Biochemist: What surface does this nanobody cover on its target, fructose-6-phosphate aldolase from Bacteroidia?

Target: MYLLKVKGTSNLPDFVQLRDENMKLLAYFTPGNAEKSLVTYGFKRSKRKKLMKEIPSLDYGILTKIQTR

Starting binder: QVQLVESGGGVVQPGRSLRLSCAASGSIFFITDMGWYRQAPGKQRELVASIIVVGGITNYADSVKGRFTISRDNSKNTMYLQMNSLKPEDTAVYYCYAVVLLSPGFVPGDFEDYWGQGTQVTVSS

Modelled complex:
Amino acid sequence: MYLLKVKGTSNLPDFVQLRDENMKLLAYFTPGNAEKSLVTYGFKRSKRKKLMKEIPSLDYGILTKIQTR
Amino acid sequence: QVQLVESGGGVVQPGRSLRLSCAASGSIFFITDMGWYRQAPGKQRELVASIIVVGGITNYADSVKGRFTISRDNSKNTMYLQMNSLKPEDTAVYYCYAVVLLSPGFVPGDFEDYWGQGTQVTVSS
């Protein structure tokens, strides 16, 4: 899986995209609402914890690969 | 609410070039992805090229690398596929696609995939 941080504008907050190995968009959410959004998308707790660890260190516009296990 | 219209398909000889266009229209808040798939007779639809708008991240199928180039005109919501050095195995119906965020509300699941109707490309002598 990949994370992609998108820089916001005056009308669009910063947000994060979650993508599969084929770059299909799986989810998107603001960093501040990430865990609640991941619950709503149906991600299990262990995967949510891995994703939540990576979000603070994301660089804008750069795909970041997250281990699938 | 979003429509994708392809153009530029046709019949060409091997070694020639074509440029496909895909124009997006309708109620568009934010296009996050655009790209091209193709489907040849008797085969599954396959990715040809894509662009993630943020960061300009492109991806190409191995079979088209170095021959095809995807590009976008941000001001027009239009995407292009430049297809050079065409081969008979490039014969297929080419579909554009886009992933569109539907509103600034950031509601989980508030995005949709859109597909064009397809344009035929035939490479034959």

Structural biologist: It covers strands bearing the target's L4, V6, F15, Q17, R19 and Y28, nearby loops, and helical residues including T40 and Y41. Numbering is sequential along each chain, not by antibody convention. All structures and outcomes here are computed, not measured.

Biochemist: The binder's D110, in CDR3, hydrogen-bonds through its backbone to target Y28. Would D110→R hurt binding?

Structural biologist: No, it should help, so this becomes the reference, the best design so far and the base for further replacements. The backbone bond persists; arginine may simply remove an unfavorable negative charge.

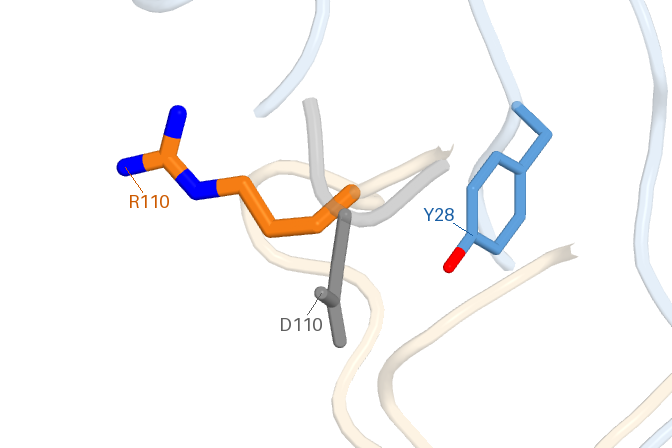
D110→R beside target Y28, with the old side chain gray, the new orange and target residues blue. Here and below, any dashes link polar atoms that lie close in one sampled model; a bond that most other predictions lack is treated as absent in the text.

Biochemist: Binder G105 grazes target Y28, and G109's backbone bonds to target Y41. Keep or drop G105→Y/G109→S?

Structural biologist: Keep it; predicted binding improves. Y105 still only grazes, while S109 packs against target A27 and Y28 and bonds to the latter's backbone. Losing either glycine could also steady the loop.

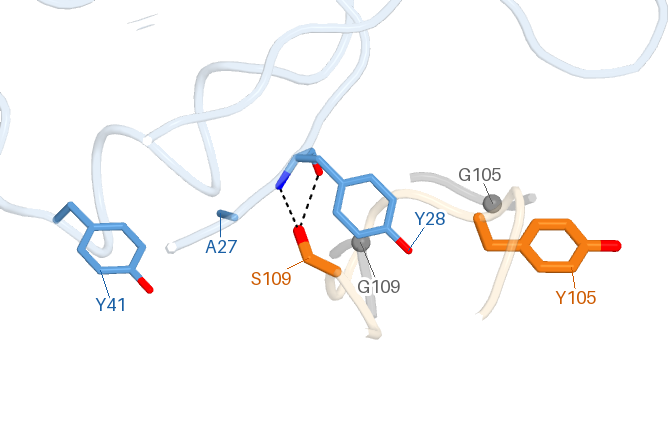
G105→Y/G109→S with target A27, Y28 and Y41.

Biochemist: Binder I52 touches target R19 and M23, F106 nestles among target L12, P13, F15 and Y28 to T30, and R110 bonds to target Y28. Your estimate for I52→Y/F106→N/R110→G?

Structural biologist: It likely impairs binding severely. No reliable pose emerges; losing the well-surrounded phenylalanine is one possible cause.

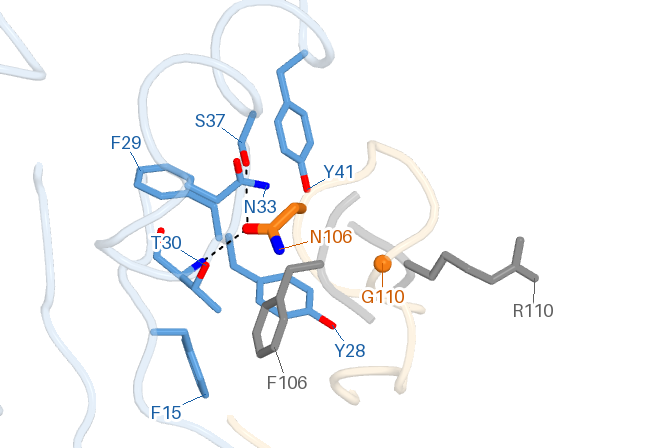
F106→N/R110→G with target F15, Y28, F29 and T30.

Biochemist: The binder's F29 rests on target L12. Would F29→V hurt?

Structural biologist: No, likely no real effect, and the reference stays. Valine makes no lasting contact, suggesting that this packing is dispensable.

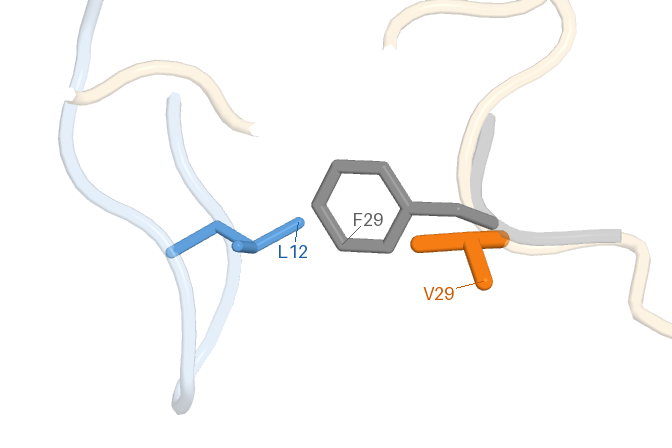
Binder F29→V near target L12.

Biochemist: With binder F29, I52 and F106 making those same contacts, would you keep F29→I/I52→N/F106→Y?

Structural biologist: Drop it; predicted binding suffers badly, and the pose is uncertain. Added polarity at 52 or 106 may disrupt nonpolar packing.

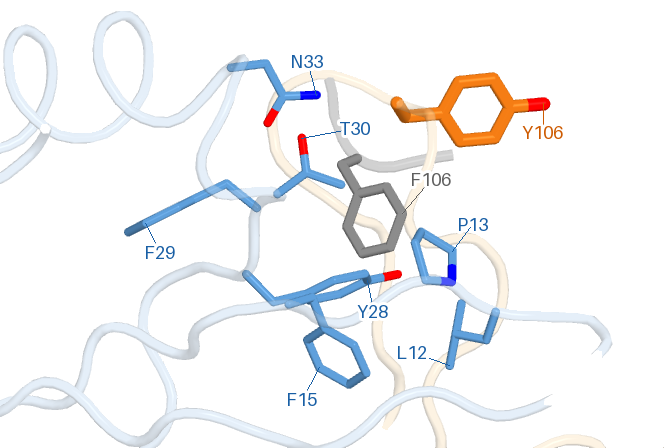
F106→Y, overlaid on the reference pose, among target L12, P13, F15 and Y28.

Biochemist: Binder S103's backbone bonds to target Y28. What do you expect from S103→N?

Structural biologist: Binding likely improves, making this the reference. The bond stays, while binder Y105 gains packing on target T30 and a backbone bond to target N33. Asparagine may help by repositioning the loop.

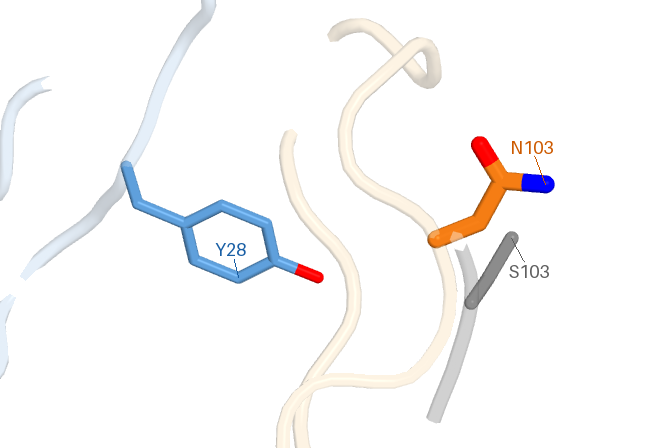
S103→N beside target Y28.

Biochemist: Binder I52 contacts target R19, V99 brushes target L25, and V107 meets target N33, K36 and T40. Would I52→E/V99→W/V107→T hurt?

Structural biologist: Yes, it's predicted to hurt greatly. Without a dependable pose, I can't separate the effects of added charge, bulk and polarity.

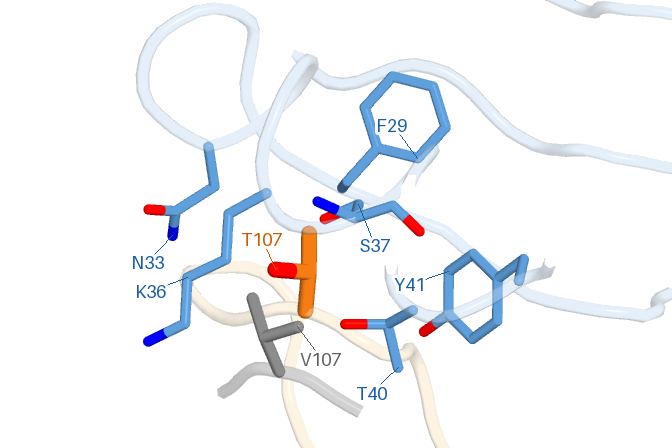
V107→T, overlaid on the reference pose, near target N33, K36 and T40.

Biochemist: Binder F29 touches target L12, L101 meets target F15 and Y28, and Y105 engages target P13, T30 and N33. Keep F29→Y/L101→M/Y105→R?

Structural biologist: Drop it; modelled binding weakens. M101 retains both partners, but Y29 loses steady contact and R105 only skims target S10 and N11. Binder N103 also loses its bond to target Y28, suggesting that CDR3 shifts.

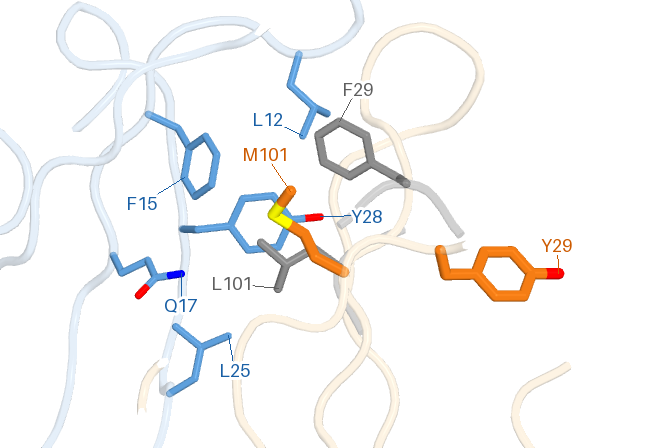
Binder F29→Y/L101→M with target L12, F15 and Y28.

Biochemist: Binder F111 lies against target L25, L26 and Y28. How would F111→H fare?

Structural biologist: It likely maintains binding, so the reference stands. Histidine keeps only target L25, while binder F30 picks up target L12. The broader packing at 111 seems optional.

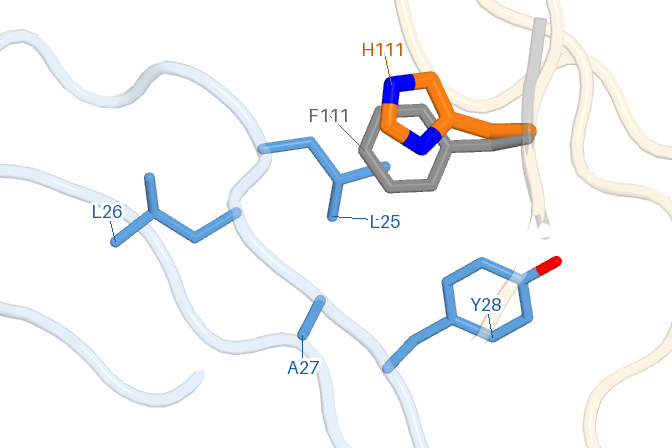
F111→H beside target L25 to Y28.

Biochemist: Binder L101 sits against target F15 and Y28, and P104 against target P13. Would L101→A/P104→A hurt?

Structural biologist: Yes, a large loss is predicted. A101 loses target F15, A104 leaves target P13, and binder T32 loses its hydrogen bonds to target Q17 and R19. Both reduced packing and the loss of proline's rigidity could contribute.

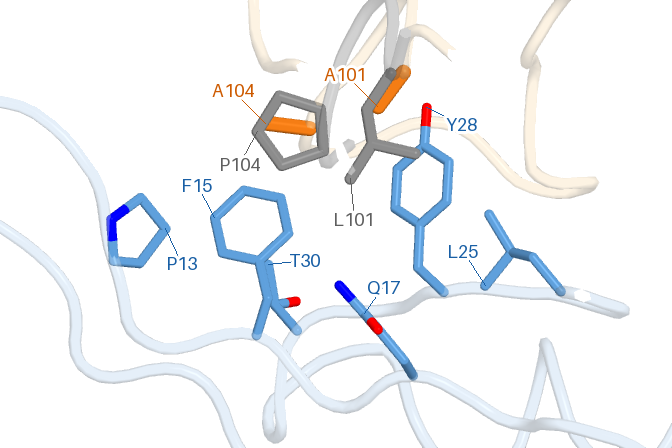
L101→A/P104→A with target P13, F15 and Y28.

Biochemist: Binder R110 bonds to target Y28 through its backbone. Would you keep R110→G alone?

Structural biologist: Drop it; predicted binding suffers. That bond survives, but binder N103 and S109 lose theirs to target Y28. Glycine probably loosens the loop.

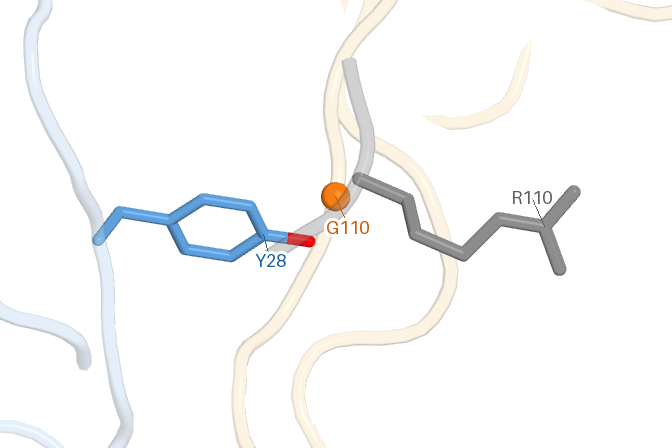
R110→G beside target Y28.

Biochemist: Binder I52 touches target R19, V54 touches target L4 and V6, and F111 covers target L25, L26 and Y28. Your estimate for I52→L/V54→Q/F111→W?

Structural biologist: It likely impairs binding. L52 retains target R19 and W111 adds target A27, but Q54 loses target L4. Long, polar glutamine may fit that hydrophobic patch poorly, though its effect isn't isolated.

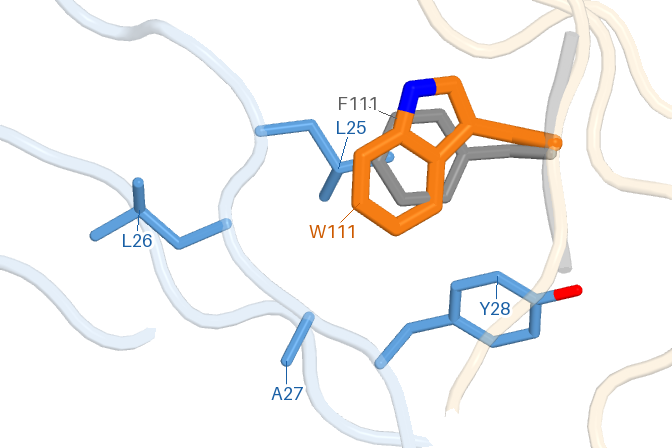
F111→W with target L25 to Y28.

Biochemist: Binder T32 hydrogen-bonds to target Q17 and R19. Would T32→E hurt?

Structural biologist: Yes, it's predicted to hurt badly. Glutamate still bonds to target Q17 and even forms a salt bridge with R19, while binder S109 loses a bond to target Y41. The contacts hardly explain so large a loss; perhaps a longer, charged side chain fits poorly beside binder D33.

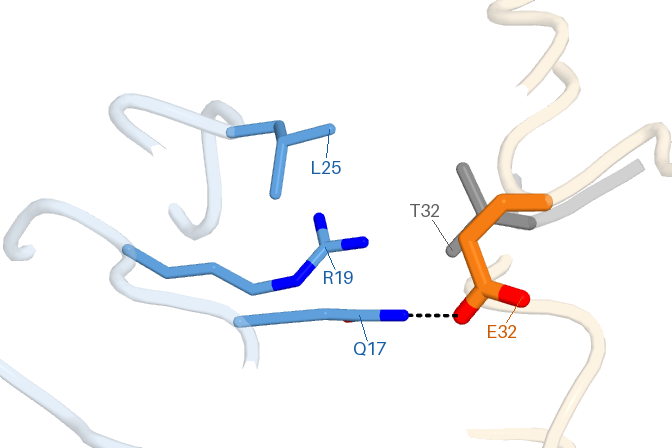
T32→E with target Q17, R19 and L25.

Biochemist: Back to binder F111, on target L25, L26 and Y28. Keep or drop F111→W alone?

Structural biologist: Either way; predicted binding hardly shifts, so the reference stays. Reaching target A27 apparently adds little. This points to the replacements at 52 or 54 as the trouble in the earlier tryptophan design.

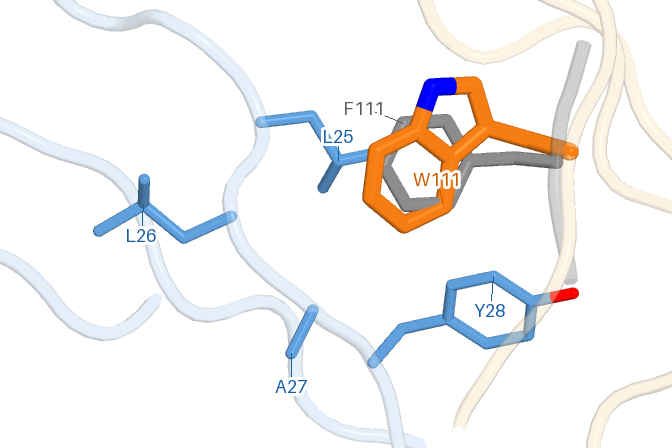
F111→W beside target L25, L26, A27 and Y28.

Biochemist: Binder G55 brushes target G61, P108 rests on target Y41, and F111 is as before. What about G55→F/P108→R/F111→K?

Structural biologist: Binding likely weakens. F55 reaches target L4, V6, Y60 and G61, but R108 has no stable partner and K111 retains only target L25. Binder V54 also loses target V6, so the losses may outweigh the new packing.

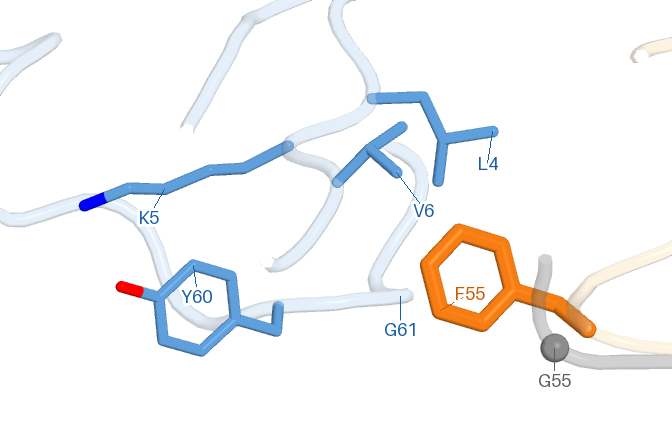
G55→F with target L4, V6, Y60 and G61.

Biochemist: Binder D33 forms a salt bridge with target R19. Would D33→W hurt?

Structural biologist: Yes, severely, by prediction, with no trustworthy pose. Tryptophan cannot make that charge pair and probably crowds the site.

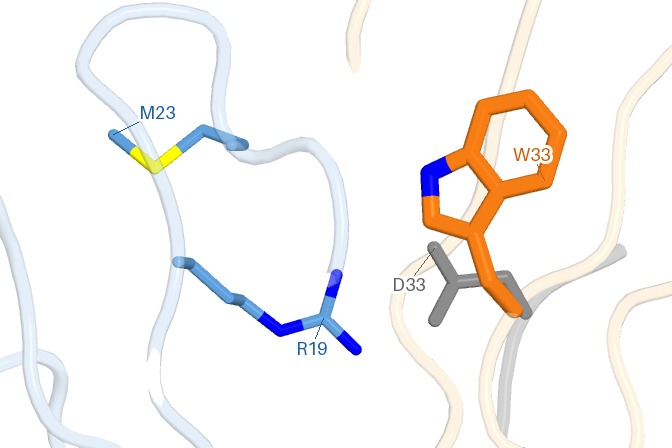
D33→W, overlaid on the reference pose, near target R19 and M23.

Biochemist: Binder L101 contacts the target's aromatic F15 and Y28. Would you keep L101→F?

Structural biologist: Drop it; computed binding declines. Both contacts remain, but the backbones of binder L102 and Y105 lose their bonds to target Y28 and N33, respectively. The larger ring may push the loop out of place.

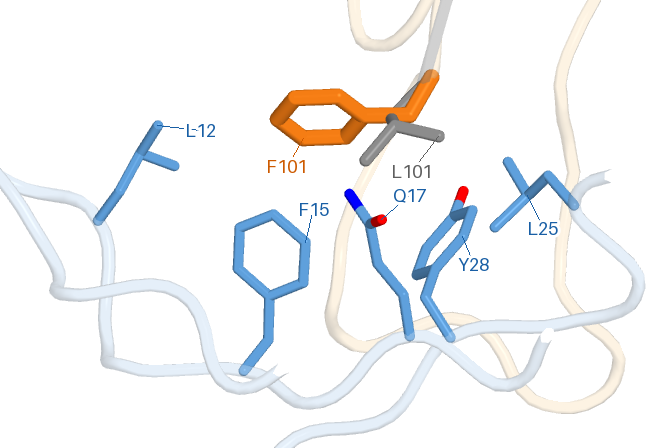
L101→F with target F15, Q17 and Y28.

Biochemist: Binder V54 meets target L4 and V6, L102's backbone bonds to target Y28, and F111 covers target L25, L26 and Y28. Your estimate for V54→T/L102→V/F111→H?

Structural biologist: It likely improves binding and becomes the reference. T54 and V102 preserve those contacts, H111 keeps target L25, and binder F30 gains target L12. Histidine alone looks neutral, so the gain may come from 54, 102 or the combination; the contacts don't say which.

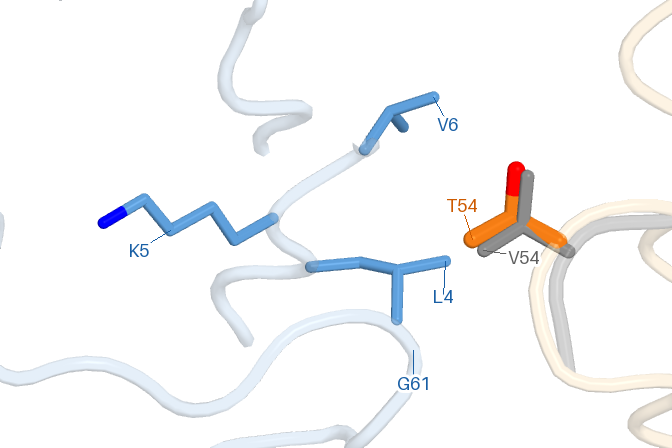
V54→T with target L4, K5, V6 and G61.

Biochemist: Binder N103, S109 and R110 all bond to target Y28, and S109 also to target Y41. Would N103→I/S109→L/R110→Y hurt?

Structural biologist: Yes, it's predicted to hurt greatly. I103 and Y110 keep their backbone bonds, but L109 trades serine's hydrogen bonds for packing along target L25 to Y28. That trade may be costly, though any of the three could contribute.

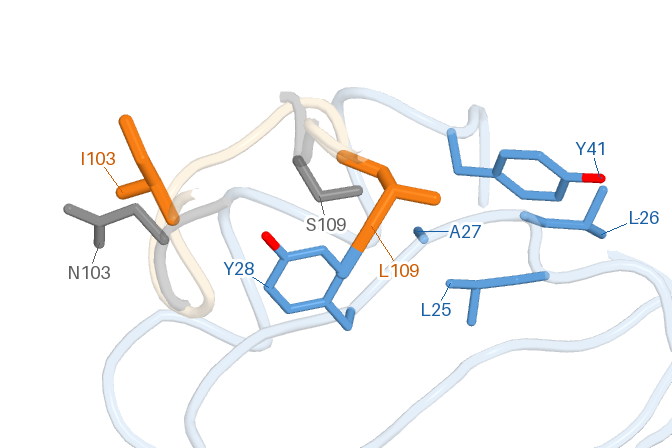
N103→I/S109→L with target L25 to Y28 and Y41.

Biochemist: Which design comes out best overall?

Structural biologist: The one carrying V54→T/L102→V/S103→N/G105→Y/G109→S/D110→R/F111→H, predicted to bind far better than the start, with a confidently modelled interface.

Final binder: QVQLVESGGGVVQPGRSLRLSCAASGSIFFITDMGWYRQAPGKQRELVASIIVTGGITNYADSVKGRFTISRDNSKNTMYLQMNSLKPEDTAVYYCYAVVLVNPYFVPSRHEDYWGQGTQVTVSS

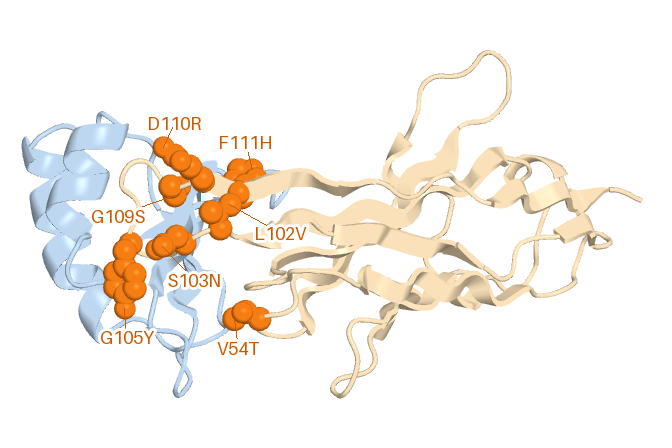
The final complex, with the target pale blue, the binder pale orange and side chains that differ from the start as orange spheres.

Biochemist: So what does this target want from a binder?

Structural biologist: The predictions favor a CDR3 that holds target Y28 through backbone bonds from 102, 103 and 110, with asparagine preferred to serine at 103 and arginine to aspartate or glycine at 110. They favor medium-sized leucine at 101 against target F15, and short, polar T32 and acidic D33 facing target R19.

On the binder, hydrophobic I52, F106 and V107, prolines 104 and 108, aromatic Y105, hydrogen-bonding S109 and a small branched residue at 54 also look worth keeping, though that evidence comes from combined replacements. Binder positions 29 and 111 appear tolerant. The predictions argue against bulk at 33 or 101, glutamate at 32, and trimming 101 and 104 together. New contacts seem to offer little when they disturb the loop's existing hydrogen bonds.